Side-chain substitutions in a minibinder for a Nonlabens lipocalin-like protein

The starting design was a 63-residue helical minibinder, modelled with one loop and the beginning of its third helix lying against a lipocalin-like domain-containing protein from Nonlabens. Every structure and outcome described here was predicted by computation, and none was measured.

Target sequence: MKIVFGLLSFLLLASCSQNNHVEKLKHLEGYWTIDTVVKDDGEVKEFPFTNHMDFFEVNGSQGTKSRVSPTYDGTFIVYGDPVKFSWSAMDDALILQFKDGEQSYKQTVEKATEETLQLVHTDGTIYNYTSHKPDYEE

Starting binder sequence: GYNFKNEEELKEFIAQYKDPEEQLIVLEEVALNMPASMPPEMAHEISKAIEKLKEKLYKKLLQ

Structure prediction before any mutation:
């Protein structure tokens, strides 16, 4: 009996390091409006008047990113084809690998909170998003 | 659909059409069909080009 309690406590402690990428993954899901893009040469592009958002959805080890915009009745229009991704974790880093036809690319989730998403492309480009919250909760 | 890798490809696409009215029609079709793999900065450039054309055409109507 006592040995079983000791093993359970040890297993709980061993899972603490996954919380950072797990929290990033939890926050990744949702609707995101692009705020700024920072190029690797330091150029900053701002997006004051965009009506398109990226919608991230996660299902197990896989996910999709869709391009969407809101409608007046609280639904979303989906543009074009979604892109599929898989995710992996290394320590606290959360890495998304997108597959676009025969091409693939990676983006690291540098920051993901309730309000902020920051993705870093492998070429050093930084994508800063702000969360779009629906008008009401379902 | 339409997938532009950079601003230069978008400019080359738009240049195929002579008139701002025609350019607006084709860009609005592009905007309806942007794939999710298109970088958000390109989606923004398309939206910005549409608004610039709308402003240009509106100014013509006021003259």
């Amino acid at each position: 009996m006592k040995i079983v309690f000791g093993l359970l406590s040890f297993l709980l402690l061993a899972s603490c390091s996954q919380n950072n990428h797990v929290e990033k993954l939890k926050h990744l899901e949702g609707y995101w409006t692009i705020d700024t893009v920072v190029k690797d040469d330091g150029e900053v592009k701002e997006f004051p008047f965009t009506n398109h958002m990226d919608f991230f959805e996660v299902n197990g080890s896989q996910g999709t990113k869709s391009r969407v915009s809101p409608t007046y009745d609280g639904t979303f229009i989906v543009y074009g084809d979604p892109v599929k991704f898989s995710w992996s974790a290394m320590d606290d880093a959360l890495i998304l690998q997108f597959k676009d036809g025969e091409q693939s690319y990676k983006q690291t989730v540098e920051k993901a909170t309730e309000e902020t998403l920051q993705l870093v492309h492998t070429d050093g480009t930084i994508y800063n998003y702000t969360s779009h919250k629906p008008d009401y909760e379902e | 659909g339409y997938n532009f890798k950079n601003e230069e490809e978008l400019k080359e696409f738009i240049a195929q059409y002579k008139d701002p009215e025609e350019q607006l029609i084709v860009l609005e079709e592009v905007a309806l069909n942007m794939p999710a793999s298109m970088p958000p900065e390109m989606a923004h450039e398309i939206s910005k080009a549409i608004e610039k054309l709308k402003e240009k055409l509106y100014k013509k109507l006021l003259q």

In the binder's loop, Met34 rested on target His52, Ala36 lay against target Lys65, Ser66 and Pro82, and Ser37 hydrogen-bonded to target Asp100. The loop's backbone also bonded to target Arg67 and Asp81. From the third helix, Pro40, Glu41 and His44 met a largely hydrophobic surface formed by target Ile34, Phe47 and Tyr127.

The first variant changed binder alanine 36 to valine. Besides its side-chain packing, the alanine shared a backbone hydrogen bond with target Asp81. This variant ranked lower than the start and could not be placed on the target with confidence. A branched side chain may be too bulky where the two backbones approach so closely.

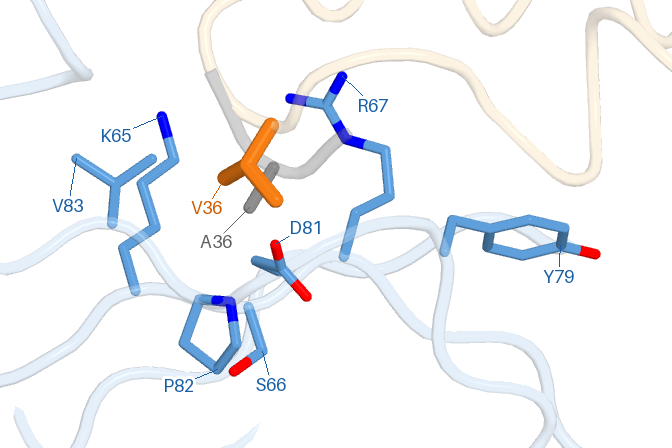
Alanine 36 (gray) to valine (orange), with target residues in blue, including Lys65, Ser66, Asp81 and Pro82. Only one of the repeated predictions is pictured each time, with dashes for its possible hydrogen bonds; the text counts only contacts that most of the models share.

In the binder's second helix, alanine 31 was changed to valine. The alanine only grazed target His52 and Tyr79. Predicted binding was stronger, and this became the working design. Valine touched the same residues just as lightly, while a backbone hydrogen bond to target Arg67 passed from binder Pro35 to Ala36. The loop may have settled differently, but the direct contacts do not explain the gain.

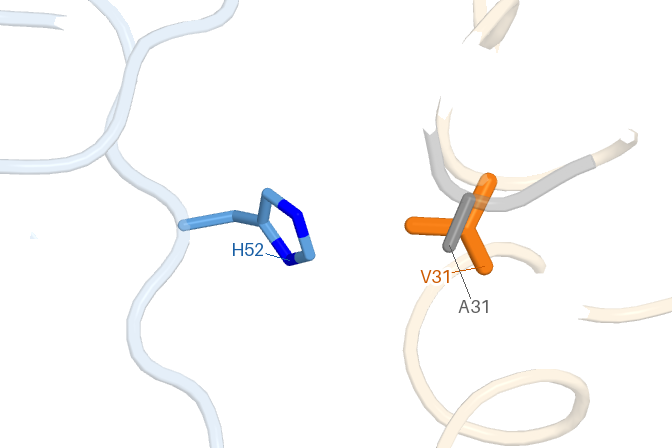
Alanine 31 to valine, beside target His52.

Next came histidine 44 to tyrosine, in the binder's third helix, where the histidine leaned on target Phe47. The variant came out ahead in the prediction and was carried forward. Tyrosine kept that contact and also reached target Thr50, so its larger ring probably covered this target loop more fully.

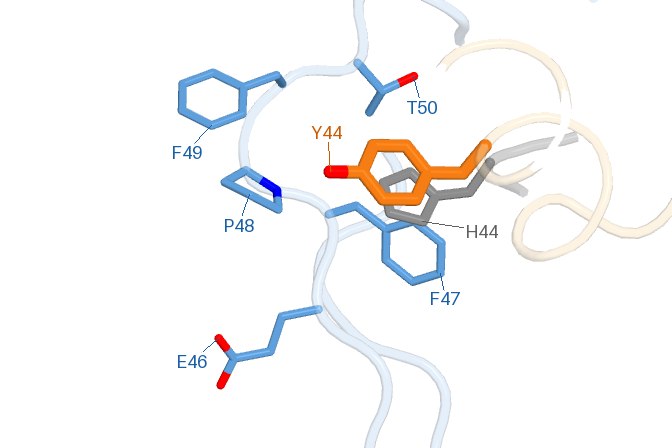
Histidine 44 to tyrosine, with the target stretch from Glu46 to Thr50.

Binder proline 35, which brushed target Arg67, Gly80 and Asp81, was changed to tyrosine. Predicted affinity was far lower than for the working design, and no reliable bound arrangement emerged. Proline restricts backbone rotation, so it may matter here by shaping the loop for its neighbours.

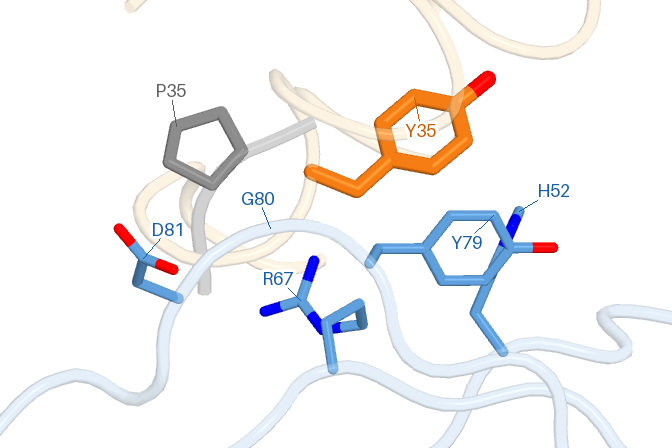
Proline 35 to tyrosine, near target Arg67, Gly80 and Asp81.

Another variant changed binder glutamate 41 to alanine. In the working design, the glutamate lay against target Phe47 and Tyr127, hydrogen-bonded to that tyrosine and formed a salt bridge with target Lys39. The variant ranked lower. Alanine retained only the Phe47 contact, which suggests that glutamate's reach and carboxylate were useful.

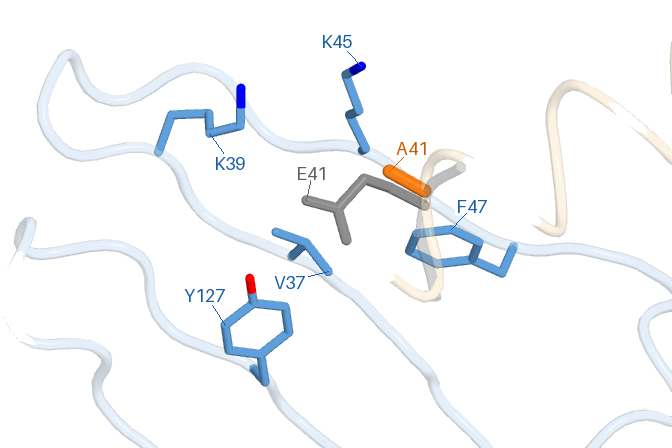
Glutamate 41 to alanine, with target Lys39, Phe47 and Tyr127.

Binder tyrosine 44, resting against target Phe47 and Thr50, was then changed to arginine. This came out far behind in the prediction, with no dependable placement on the target. A flexible, charged side chain is probably a poor substitute for a ring on this mostly nonpolar patch.

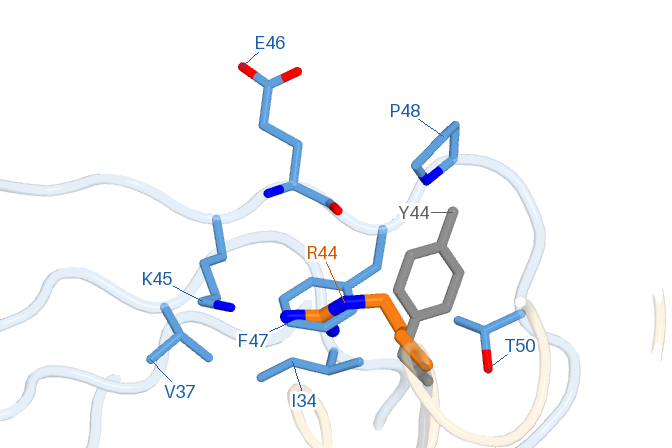
Tyrosine 44 to arginine, overlaid on the earlier design's pose, near target Phe47, Pro48 and Thr50.

At the end of the binder's loop, proline 39 was changed to arginine. The proline had made only glancing contact with target Tyr127. Predicted affinity was higher, and Arg39 joined the working design. It lay against target His121, hydrogen-bonded to His121 and Tyr127, and formed a salt bridge with target Asp123. Arginine's length and positive charge appear to suit a polar, acidic site beyond proline's reach.

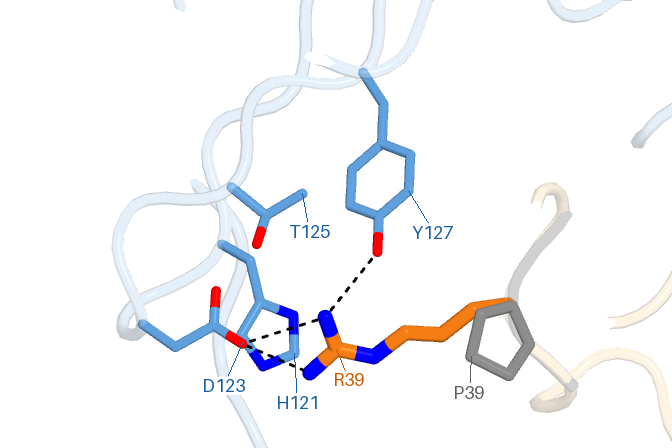
Proline 39 to arginine, with target His121, Asp123, Thr125 and Tyr127.

Further along the binder's third helix, serine 47, which scarcely reached target His52, was changed to aspartate. The variant ranked higher and became the working design. Aspartate sat against target Phe49 and Asn51 and hydrogen-bonded to Asn51 and His52, while binder Lys48 gained contact with target Phe49. The carboxylate, a good hydrogen-bond acceptor, probably fastened this part of the helix to the target loop.

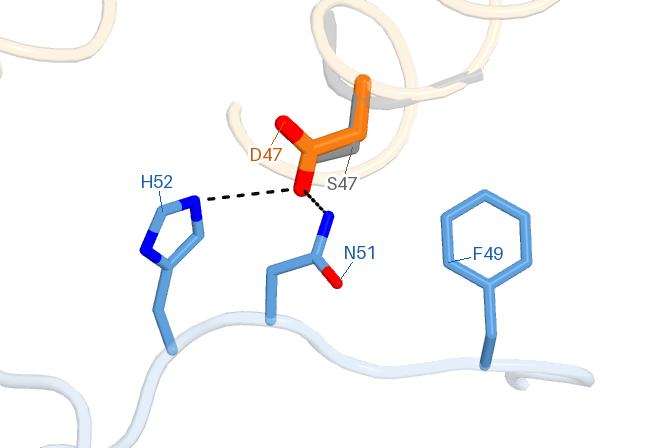
Serine 47 to aspartate, with target Phe49, Asn51 and His52.

Binder proline 40 was changed to serine at the start of the same helix, where its ring nestled against target Ile34 and Tyr127. Predicted binding was much weaker, and the binder's position became uncertain. A small polar residue plausibly gives up both the hydrophobic fit and the rigid start to the helix.

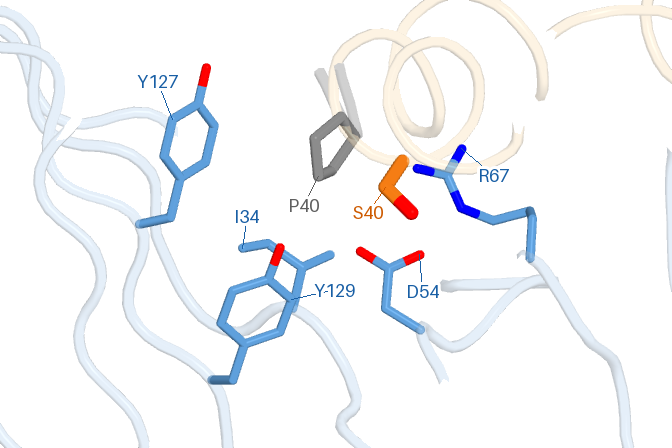
Proline 40 to serine, overlaid on the earlier design's pose, near target Ile34, Tyr127 and Tyr129.

Binder alanine 36 was next changed to lysine. The alanine now touched target Ser66 and Pro82, and its backbone bonded to target Arg67 and Asp81. The variant ranked far lower and yielded no trustworthy complex. Together with the valine result, this suggests a shortage of room, perhaps compounded by placing a positive charge near target Lys65 and Arg67.

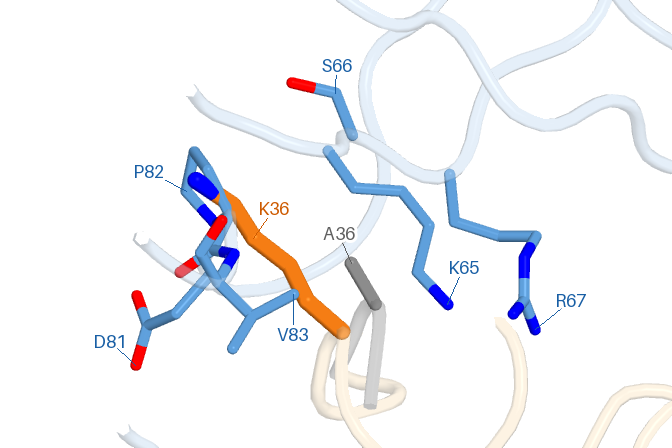
Alanine 36 to lysine, overlaid on the earlier design's pose, among target Lys65, Ser66, Arg67 and Pro82.

The following substitution was binder proline 35 to valine, replacing a residue in faint contact with target Arg67 and Asp81. The variant was expected to be a much weaker binder. Valine found no consistent partner, and the binder shifted. Its Met34 lost contact with target His52 and Arg67, and its Glu7 lost a salt bridge to target Lys45. These wider losses fit a structural role for the proline.

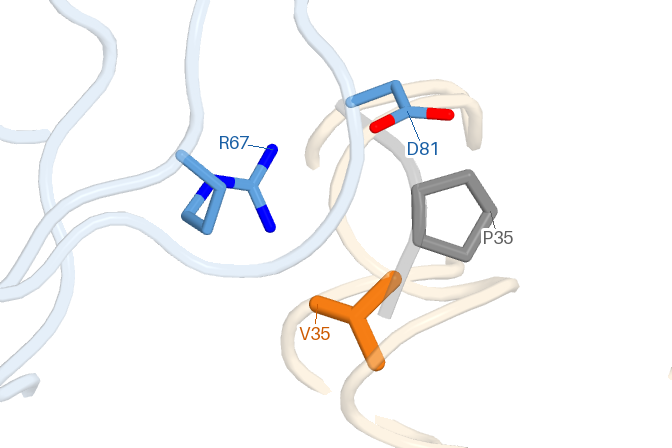
Proline 35 to valine, beside target Arg67 and Asp81.

Binder methionine 34 was changed to lysine. The methionine lay across target His52 and Arg67 and shared a backbone hydrogen bond with target Gly80. Predicted affinity was far lower. Lysine hydrogen-bonded to His52 but lost the methionine's interactions. The backbone bond to target Arg67 moved from binder Ala36 back to Pro35, Ala36 gained contact with target Val83, and binder Tyr44 and Lys48 came away from target Phe49. The new hydrogen bond probably could not repay the lost packing and a positive charge beside Arg67.

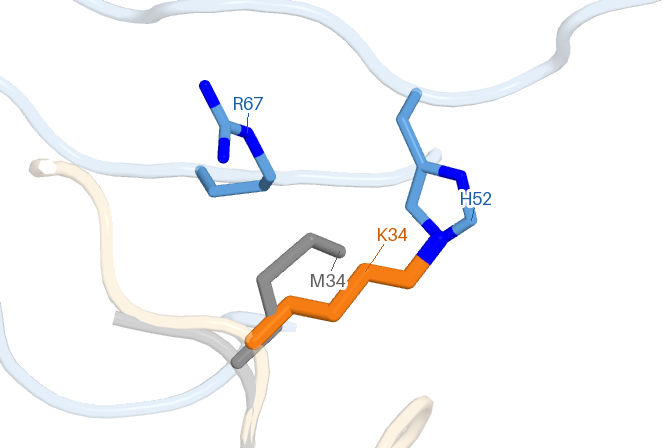
Methionine 34 to lysine, with target His52 and Arg67.

Binder tyrosine 44, by now in contact with target Phe47, Pro48 and Phe49, was changed to tryptophan. The two designs ranked about level, and tyrosine stayed. On the target, tryptophan kept Phe47 and Pro48 but exchanged Phe49 for Thr50, and binder Lys48 also lost its Phe49 contact. The patch seems to accept either large aromatic side chain, with no evident reward for extra bulk.

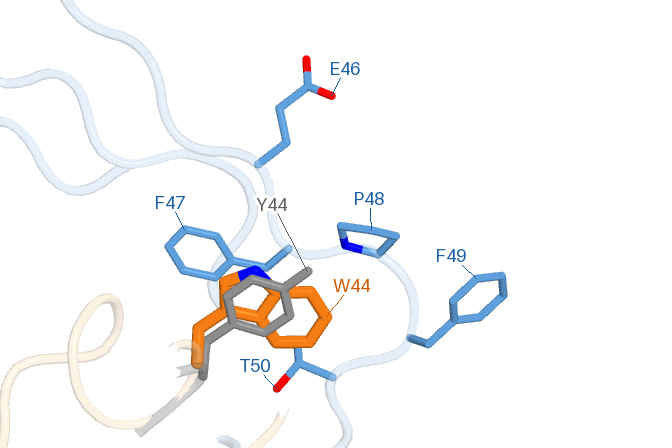
Tyrosine 44 to tryptophan, along target Phe47, Pro48, Phe49 and Thr50.

Changing binder glutamate 41 to lysine reversed the charge of a residue that touched target Phe47 and hydrogen-bonded to target Tyr127. This variant came out far behind in the prediction and had no well-defined binding position. Like alanine, lysine lacks the carboxylate, and it may also be repelled by target Lys39 and Lys45.

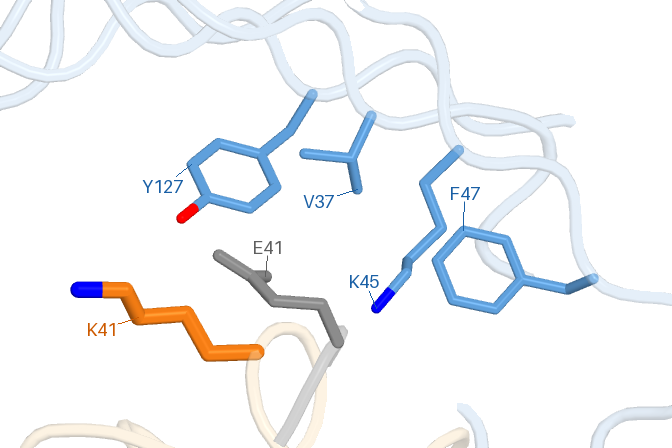
Glutamate 41 to lysine, overlaid on the earlier design's pose, near target Lys45, Phe47 and Tyr127.

At the end of the binder's second helix, asparagine 33, which skimmed target Gly80, was changed to histidine. Predicted binding was essentially unchanged, and asparagine was retained. Histidine made the same marginal contact, so neither side chain appears to contribute much to the interface.

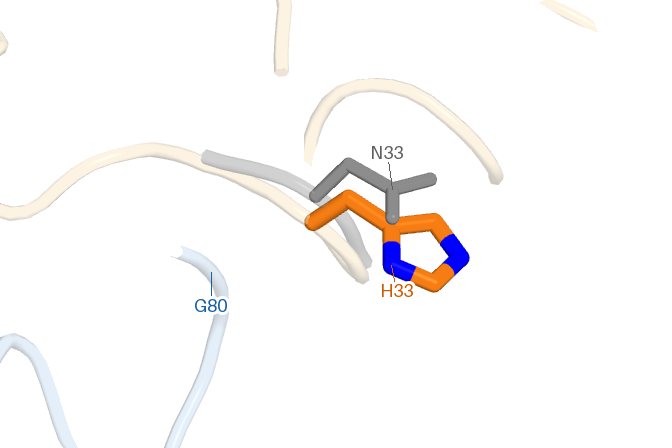
Asparagine 33 to histidine, beside target Gly80.

Binder proline 35, still only lightly touching target Arg67 and Asp81, was changed to lysine. The variant ranked far below the working design. Lysine reached target Asp100 and formed a salt bridge, and binder Glu41 gained contact with target Val37. However, binder Met34 lost its packing against target His52 and its backbone bond to Gly80, and binder Glu7 lost its bridge to target Lys45. As with tyrosine and valine, a changed loop shape is the likely cost, and the new charge pair apparently did not offset it.

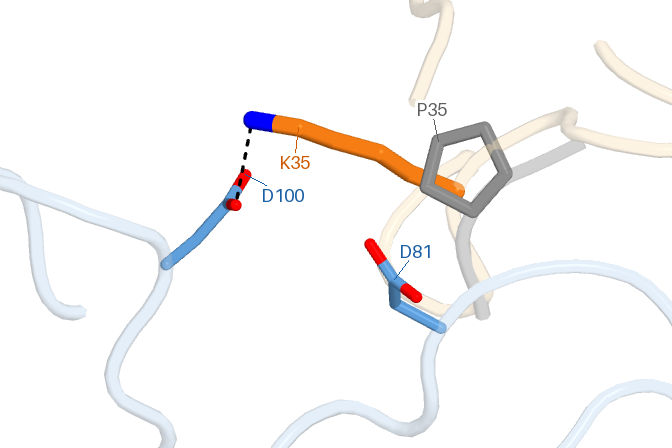
Proline 35 to lysine, with target Asp81 and Asp100.

The best design overall combined alanine 31 to valine, proline 39 to arginine, histidine 44 to tyrosine and serine 47 to aspartate. It ranked far higher than the start, and its interface was predicted with confidence.

Final binder sequence: GYNFKNEEELKEFIAQYKDPEEQLIVLEEVVLNMPASMRPEMAYEIDKAIEKLKEKLYKKLLQ

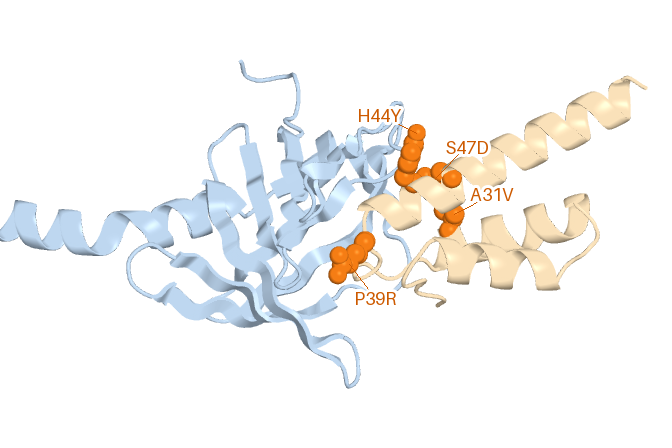
The whole final complex, with the target in pale blue, the binder in pale orange and the side chains that differ from the start as orange spheres.

Against this target, the predictions favor a closely fitted binder loop whose backbone bonds to target Arg67, Gly80 and Asp81. That loop did best with nonpolar methionine at 34, proline at 35 and small alanine at 36. Binder Ser37 bonded to target Asp100 but was never varied. Just before the loop, valine was preferred to alanine at 31 for unclear reasons, and position 33 accepted asparagine or histidine.

Further along the binder, the predictions favor arginine at 39 for target His121 and Asp123, proline at 40 against target Ile34 and Tyr127, and glutamate at 41 bonded to that same tyrosine. They also favor a large aromatic residue at 44 over target Phe47 and Pro48, and aspartate at 47 for target Asn51 and His52. They argue against enlarging position 36, replacing the prolines at 35 and 40, or placing positive charge at 34, 35, 36, 41 or 44. Added positive charge raised predicted affinity only at 39, where it found an acidic partner and left the surrounding interface intact.